# Fitting a helical minibinder to a KH-like domain

How can a small protein grip a surface where oily and charged side chains lie close together? Covering nonpolar groups releases water, but burying a charge without a partner is costly. This site combines a tryptophan, methionine, proline and phenylalanine patch with arginines, glutamates and the face of a sheet.

The target is a KH-like RNA-binding domain-containing protein from Lagomorpha, possibly just one domain of it. Every structure and outcome here is a computational prediction, with nothing measured.

Target sequence: AMAMSTLSQQPWWMVPENFDTPMVVYLEEEQEEQIFGHNDAHLRCIEVHSQTLIQLESWFTARGQTRVTIVGPPRARQWLMDMICSVGSPDSCIRTRGRKMLQRVQSRPLTEDDLAVPCRVRPDTSC

Starting binder, 64 residues: MNIESYLEEEQNRAIVIRLLERLRELLEEGEITIEEIKEAMEILREIFGDDVEEYLEEFLAEIQ

Structure prediction before any mutation:
Amino acid sequence: AMAMSTLSQQPWWMVPENFDTPMVVYLEEEQEEQIFGHNDAHLRCIEVHSQTLIQLESWFTARGQTRVTIVGPPRARQWLMDMICSVGSPDSCIRTRGRKMLQRVQSRPLTEDDLAVPCRVRPDTSC
Amino acid sequence: MNIESYLEEEQNRAIVIRLLERLRELLEEGEITIEEIKEAMEILREIFGDDVEEYLEEFLAEIQ
């Protein structure tokens, strides 16, 4: 039945466009553990709270990097990409924002308010 | 089919398998119905084609 398509929103996997433009990033082992936990223990929680699917392919490159592929709604994919890139940033202020984003998605489902606010880390006021 | 297309198909199959596992969990939690899963499977079949058909068939048999 298509009952969910006529309510406030349908599940993200019912929208074909959510599979067309996966976001891809490569992580070092330390970054993967920092974001997804030891043995990827936090992966499902992050997926459920962000309403996305995250594929992790360990040892994808010869250097042992993990390929991360994110499918799901555009705002959620972008939010997750911003969080991942921020956690790995060389800038300490950006890293702090990334770690707060990580804690937020681990703690509770992302809301429309979370996704509506640009997650850009600007301005950087480290001067 | 070239190697690049083959590797993308391997990634696509892995994505489908993980999504099906998620749908099974939601079904067990009462969050979705079998009819909603069948609708999602139609979308996956349309997007990913014949490469995933075997996995979809196995999954349907397991949840019924």
């Amino acid at each position: 039945a298509m009952a969910m398509s006529t309510l406030s929103q349908q599940p993200w996997w019912m929208v074909p466009e959510n599979f067309d433009t996966p976001m891809v990033v490569y992580l070092e082992e330390e970054q993967e553990e920092q974001i997804f936990g030891h043995n990827d223990a936090h992966l499902r929680c992050i997926e459920v709270h962000s309403q996305t699917l995250i594929q992790l392919e360990s040892w994808f490159t010869a250097r042992g990097q993990t390929r991360v592929t994110i499918v799901g709604p555009p705002r959620a994919r972008q939010w997750l990409m911003d969080m991942i890139c921020s956690v790995g940033s060389p800038d300490s202020c950006i890293r702090t924002r990334g770690r707060k984003m990580l804690q937020r998605v681990q703690s509770r489902p992302l809301t429309e308010d979370d996704l509506a606010v640009p997650c850009r880390v600007r301005p950087d006021t480290s001067c | 089919m070239n190697i690049e297309s083959y590797l993308e198909e391997e990634q696509n199959r892995a994505i489908v398998i993980r999504l099906l596992e998620r749908l099974r969990e939601l079904l067990e939690e009462g969050e979705i119905t079998i009819e909603e899963i069948k609708e999602a499977m139609e979308i996956l079949r349309e997007i990913f084609g014949d490469d995933v058909e075997e996995y979809l068939e196995e999954f349907l048999a397991e949840i019924q």

Substitutions are always in the binder, and target residues are labelled as such. Each design is made from, and compared with, the template: the best binder so far, initially the starting sequence.

## Ile15Val + Arg22Gln + Glu29Asp + Glu35Ile

Problem: Do these substitutions help or hurt?

Solution: Neither, as predicted, so the template stays. In helix 1, Val15 touches target Leu53 and Val71 just as isoleucine did. Gln22 replaces a salt bridge to target Glu47 with a hydrogen bond, losing a backbone bond to target Thr52 but leaning on target Arg44 and Leu53. Asp29 drops the salt bridge to target Arg44, while position 35 remains out of steady contact. Gains and losses may cancel.

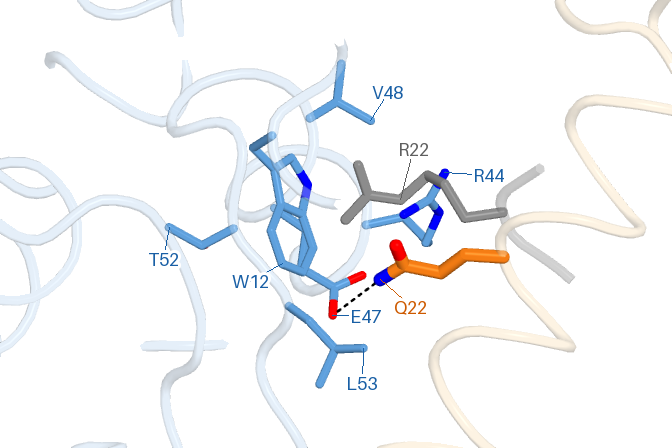
Arg22Gln beside target Arg44, Glu47 and Leu53, with the old side chain gray, the new one orange and target residues blue. Only one of the repeated predictions is pictured each time, with dashes for its possible hydrogen bonds; the text counts only contacts that most of the models share.

## Glu39Phe

Problem: Is the interaction with the target likely to be reinforced by Glu39Phe?

Solution: No, likely undermined severely. Glu39, in helix 2, rests against target Met14. An aromatic ring might seem a natural partner for methionine, yet the variant cannot be placed reliably, leaving no contacts to explain the loss.

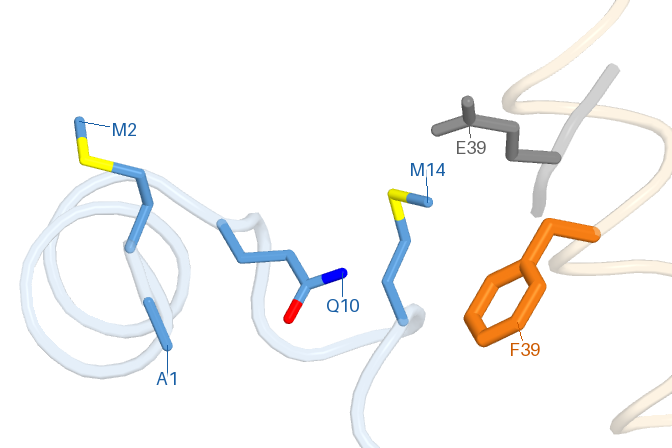
Glu39Phe near target Met2, Gln10 and Met14.

## Ala14Val + Ile15Gln + Glu35Asp + Glu36Asp

Problem: Predict the consequence of these changes for target engagement.

Solution: Probably much weaker engagement, with no dependable binding mode. Ile15 covered target Leu53 and Val71, whereas the other replaced residues had little or no contact. Polar glutamine on that greasy strand surface is a plausible culprit, but is not tested alone.

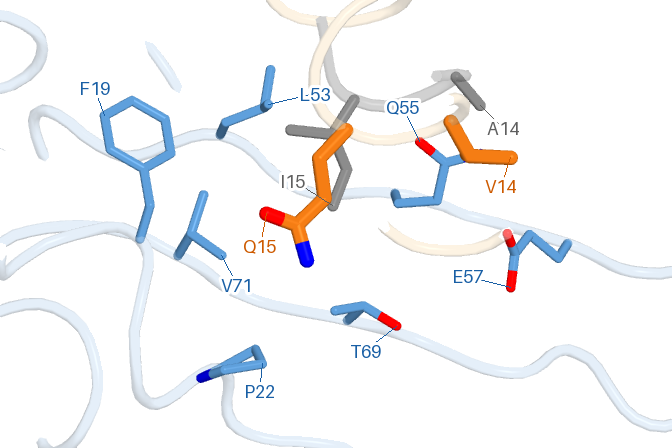
Ile15Gln and Ala14Val facing target Leu53, Gln55 and Val71.

## Leu19Phe + Leu23Gln + Glu29Gln + Ala40Leu

Problem: Does this combination help or hurt?

Solution: It is predicted to hurt greatly, and the binder's position becomes uncertain. Leu19 nestled against target Trp12, Trp13 and Phe19, Leu23 met target Trp13, and Glu29 paired with target Arg44. Ala40 only grazed the target. With size, polarity and charge all changing, the blame cannot be assigned.

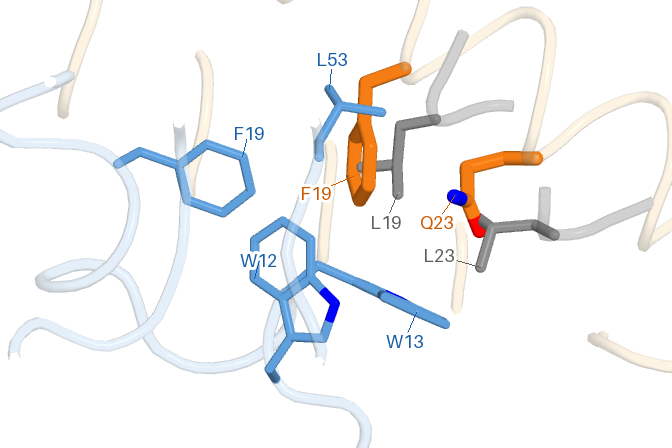
Leu19Phe and Leu23Gln near target Trp12, Trp13 and Phe19.

## Ala40Leu

Problem: Is the interaction likely to be reinforced by Ala40Leu alone?

Solution: No, likely undermined badly, again without a trustworthy placement. Ala40, in helix 2, just brushes target Trp13 and Met14, and leucine may not fit the gap. This substitution could by itself account for the previous result.

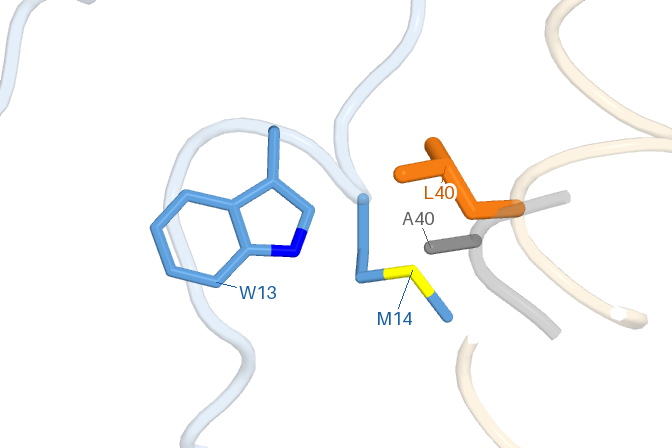
Ala40Leu beside target Trp13 and Met14.

## Glu39Trp + Ala40Thr + Ile43Ala + Leu44Arg

Problem: What do these helix 2 changes mean for target engagement?

Solution: Probably weaker engagement. Trp39 leaves target Met14 for target Met4, while Thr40 settles against target Trp13 and Met14. Ala43 gives up most of isoleucine's contact with target Met14 and Pro16. Arg44 keeps leucine's contact with target Phe19, adding target Pro16 and a hydrogen bond to the backbone of target Trp13. However, binder Ile15, Ile47 and Phe48 lose nonpolar contacts, which may outweigh the gains.

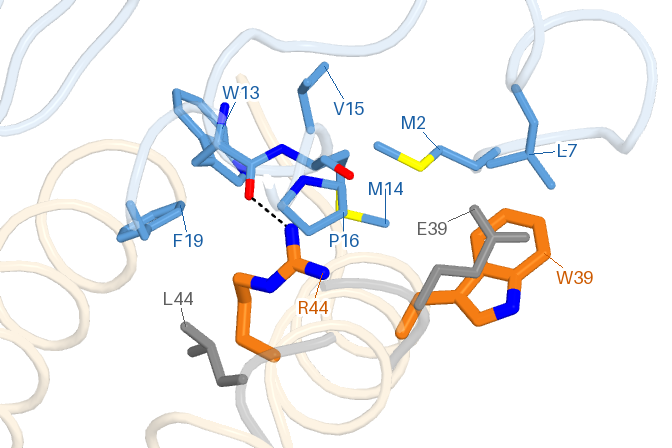
Leu44Arg and Glu39Trp around target Trp13, Met14, Pro16 and Phe19.

## Arg18Gln + Leu19Lys + Glu36Asp + Ala40His

Problem: Do these replacements help or hurt?

Solution: They are expected to hurt badly, and no convincing complex emerges. Gln18 cannot keep arginine's salt bridge to target Glu47, and Lys19 brings a charge where leucine met the target's aromatic rings. His40 might also crowd target Trp13 and Met14.

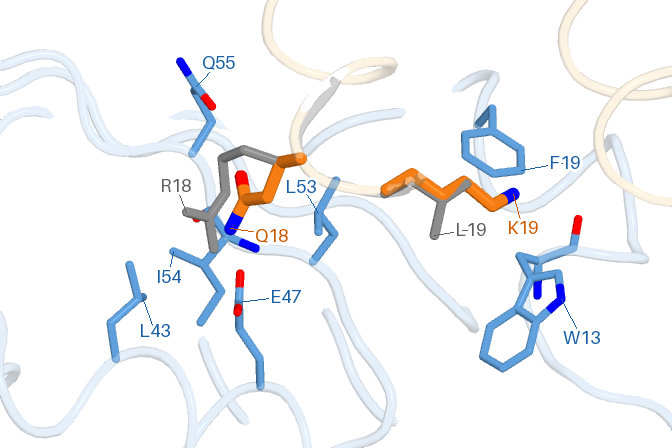
Arg18Gln and Leu19Lys, overlaid on the template's pose, near target Trp13, Phe19 and Glu47.

## Glu39Val

Problem: Is Glu39Val likely to reinforce the interaction?

Solution: No, likely undermined. Valine still touches target Met14, but binder Ile15 loses target Leu53, and binder Arg18 loses its hydrogen bond to the backbone of target Ile54. These helix 1 losses suggest a shift in how the binder sits.

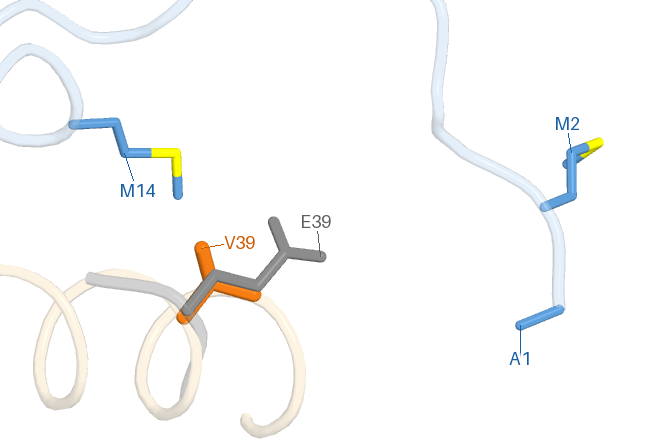
Glu39Val near target Ala1, Met2 and Met14.

## Glu35Lys + Glu36Ile + Glu39Leu + Ile47Arg

Problem: Predict how this set affects target engagement.

Solution: Probably far weaker engagement, with the docking left unresolved. Ile47 lay against target Pro16 and Phe19, a poor setting for a charge. Helix 2 also loses negative charges, including Glu39 beside target Met14, so arginine may not be solely responsible.

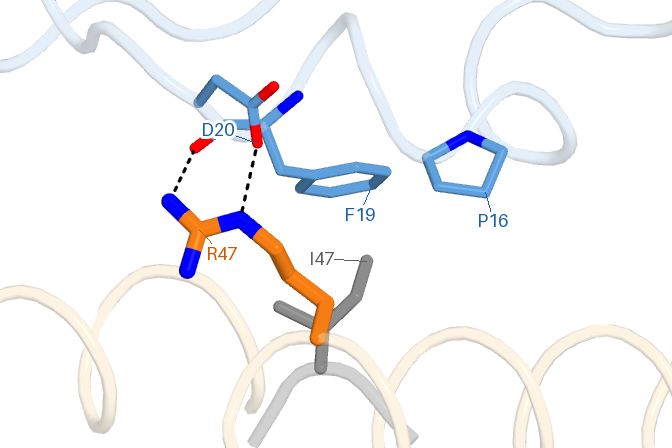
Ile47Arg near target Pro16, Phe19 and Asp20.

## Leu23Phe

Problem: Does Leu23Phe help or hurt?

Solution: It is predicted to help greatly, and this design becomes the template. Both side chains reach from helix 1 to target Trp13, but phenylalanine's broad ring plausibly covers the indole better. That fit is an inference, since no new partner appears, and binder Arg18 even loses its backbone bond to target Ile54.

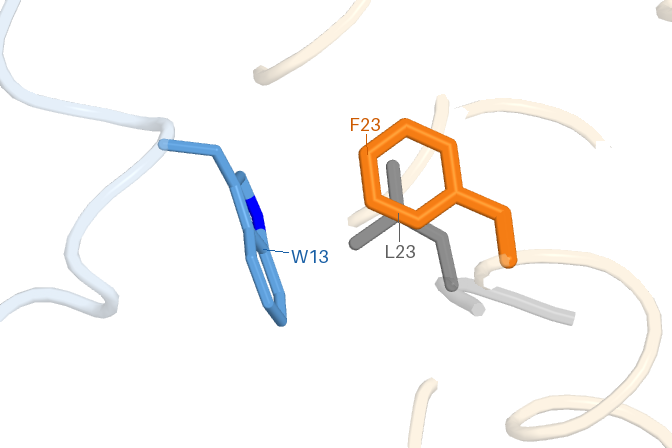
Leu23Phe beside target Trp13.

## Ile43Met

Problem: Is the interaction likely to be reinforced by Ile43Met?

Solution: No, likely undermined. Methionine keeps isoleucine's contacts with target Met14 and Pro16 and also reaches target Phe19. The contacts do not explain the decline, though immobilizing a more flexible side chain may carry a cost.

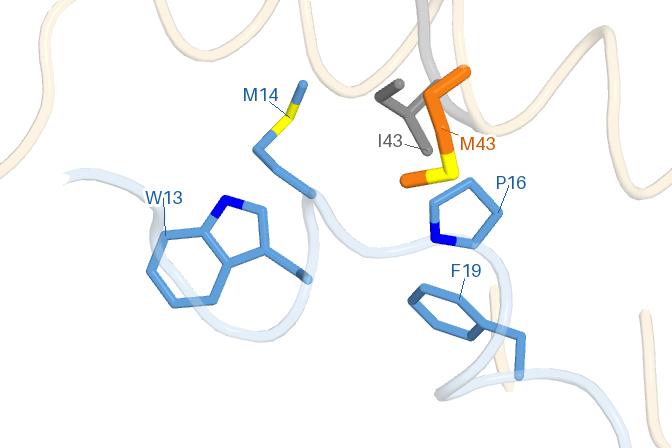
Ile43Met among target Trp13, Met14, Pro16 and Phe19.

## Leu7Met + Glu10Arg + Leu26Met + Ile47Val

Problem: Predict the consequence of this combination for target engagement.

Solution: Probably stronger engagement, so all these substitutions join Phe23 in the new template. Positions 7 and 10, early in helix 1, previously had no steady partners. Now both touch target Phe60, and Arg10 forms a salt bridge with target Glu57, despite nearing the like charge of target Arg67. Met26 retains target Trp13, and Val47 retains target Pro16 and Phe19. The extended interface may explain the gain, although no substitution is isolated.

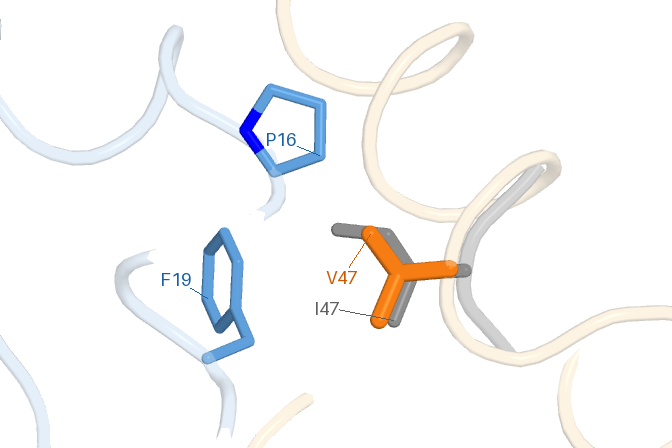
Ile47Val beside target Pro16 and Phe19.

## Glu36Phe

Problem: Does Glu36Phe help or hurt?

Solution: It hurts considerably in the prediction. Glu36, in helix 2, had no steady partner. Phenylalanine finds target Pro11, but binder Leu19 loses target Leu53. A new contact at the rim may come at the expense of the central fit.

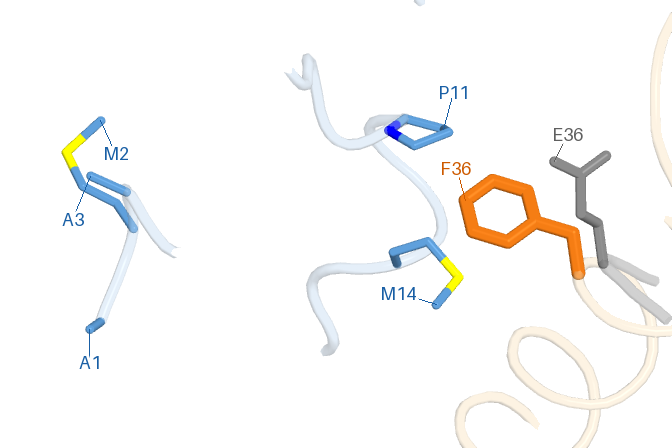
Glu36Phe near target Pro11 and Met14.

## Ile15Leu + Glu29Phe + Glu39Tyr + Val47Asn

Problem: Are these changes likely to reinforce the interaction?

Solution: No, likely undermined sharply. Leu15 adds target Gln55 and Thr69 to its contact with target Val71, and Tyr39 stays on target Met14. But Phe29 forfeits the salt bridge to target Arg44, polar Asn47 loses target Pro16, and binder Gln11 loses a hydrogen bond to target Arg67. The added packing apparently fails to compensate.

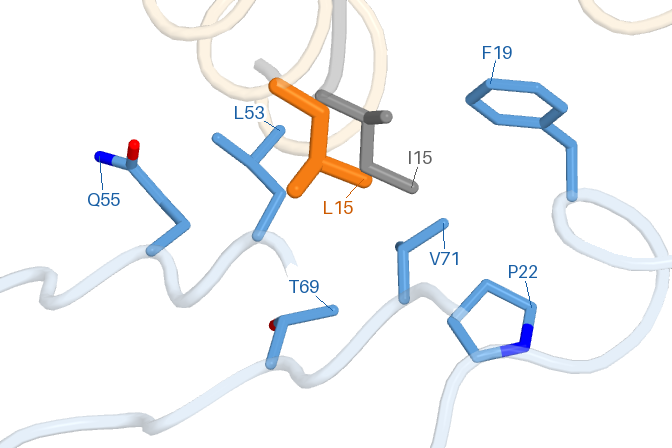
Ile15Leu facing target Gln55, Thr69 and Val71.

## Ala40Trp

Problem: What does Ala40Trp mean for target engagement?

Solution: Probably much weaker engagement, with no credible docked arrangement. As with leucine, a large side chain seems to lack room where alanine skims target Trp13 and Met14. The smaller threonine, in an earlier combination, at least allowed a defined complex.

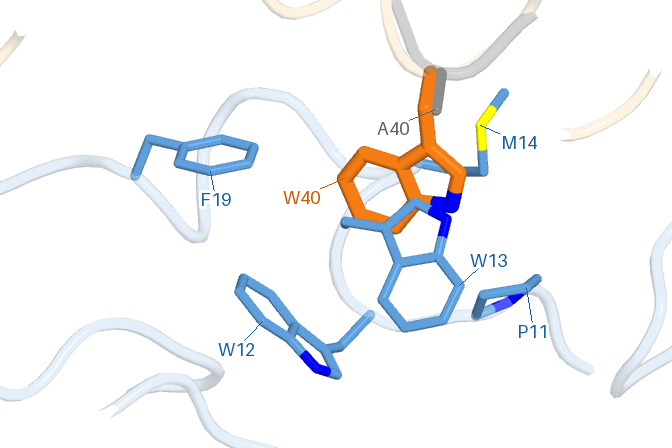
Ala40Trp, overlaid on the template's pose, near target Trp13 and Met14.

## Ala14Ile

Problem: Does Ala14Ile help or hurt?

Solution: Neither, by prediction, and the template stays. Like alanine, isoleucine rests on target Gln55. Binder Ile15 gains target Phe19 while binder Met7 loses target Phe60, perhaps an even trade. This helix 1 position appears to tolerate extra bulk without profiting from it.

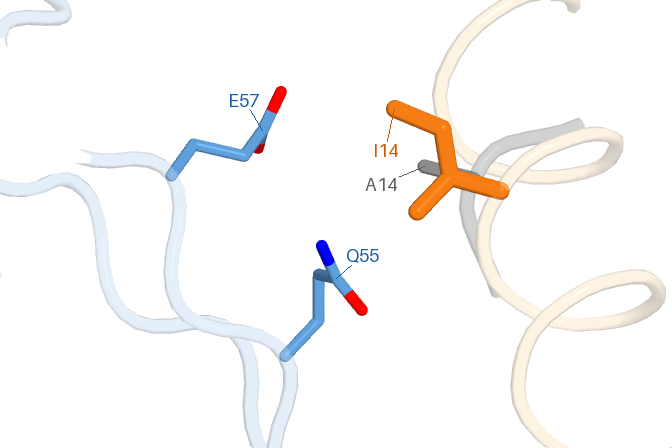
Ala14Ile beside target Gln55 and Glu57.

## Arg10Asn + Glu25Gln + Glu39Met + Phe48Gln

Problem: Is the interaction likely to be reinforced by these replacements?

Solution: No, likely undermined heavily. Asn10 loses target Glu57 and Phe60, Gln25 exchanges a salt bridge to target Arg44 for a hydrogen bond, and Gln48 nearly lets go of target Phe19. Met39 stays on target Met14. Weakened charge pairing and aromatic contact may both contribute.

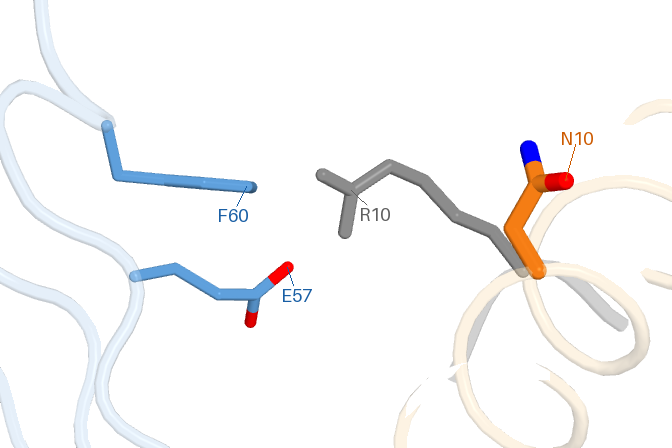
Arg10Asn near target Glu57 and Phe60.

## Glu39Ile

Problem: Predict the consequence of Glu39Ile for target engagement.

Solution: Probably weaker engagement. Isoleucine keeps glutamate's contact with target Met14, and binder Ala40 gains contact there too, so the contacts offer no explanation. Every replacement tried at position 39 is uncharged and more hydrophobic, suggesting that glutamate's charge or affinity for water suits this spot.

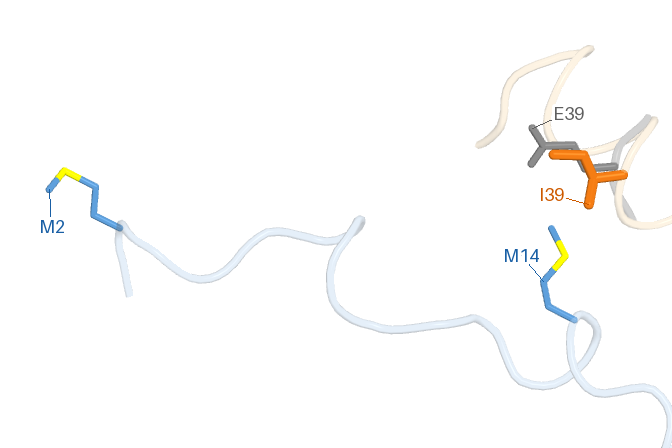
Glu39Ile near target Met2 and Met14.

## What this target wants from a binder

The best design overall carries Leu7Met + Glu10Arg + Leu23Phe + Leu26Met + Ile47Val. Its interface is confidently modelled, and its predicted binding is far better than that of the starting design.

Final binder: MNIESYMEERQNRAIVIRLLERFREMLEEGEITIEEIKEAMEILREVFGDDVEEYLEEFLAEIQ

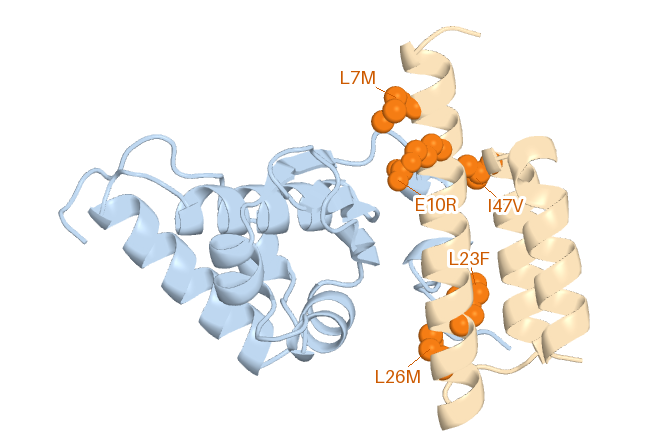
The final complex, with the target pale blue, the binder pale orange and side chains that differ from the start as orange spheres.

The predictions favor nonpolar side chains over the target's hydrophobic patch. Phenylalanine at binder position 23, against target Trp13, is the clearest single gain, with Met26 alongside. Binder Leu19, Ile43, Leu44, Val47 and Phe48 cover target Met14, Pro16 and Phe19 between them, while binder Ile15 meets target Val71.

Around this core, the models favor complementary polar groups. Binder Arg18 and Arg22 pair with target Glu47, and binder Glu25, Glu29 and Glu31 with target Arg44, although the level result on replacing Arg22 and Glu29 suggests some leeway. Binder Gln11 hydrogen-bonds to target Arg67. Binder Met7 and Arg10 extend the interface to target Phe60 and Glu57, with support only from combined changes.

The predictions argue against large side chains at binder position 40, hydrophobic replacements for Glu36 or Glu39, and methionine at 43. Polar or charged residues at 15, 19, 23, 47 and 48 also look unfavorable, though each was tried only in combination. An added contact is worth pursuing only if the rest of the modelled fit survives it.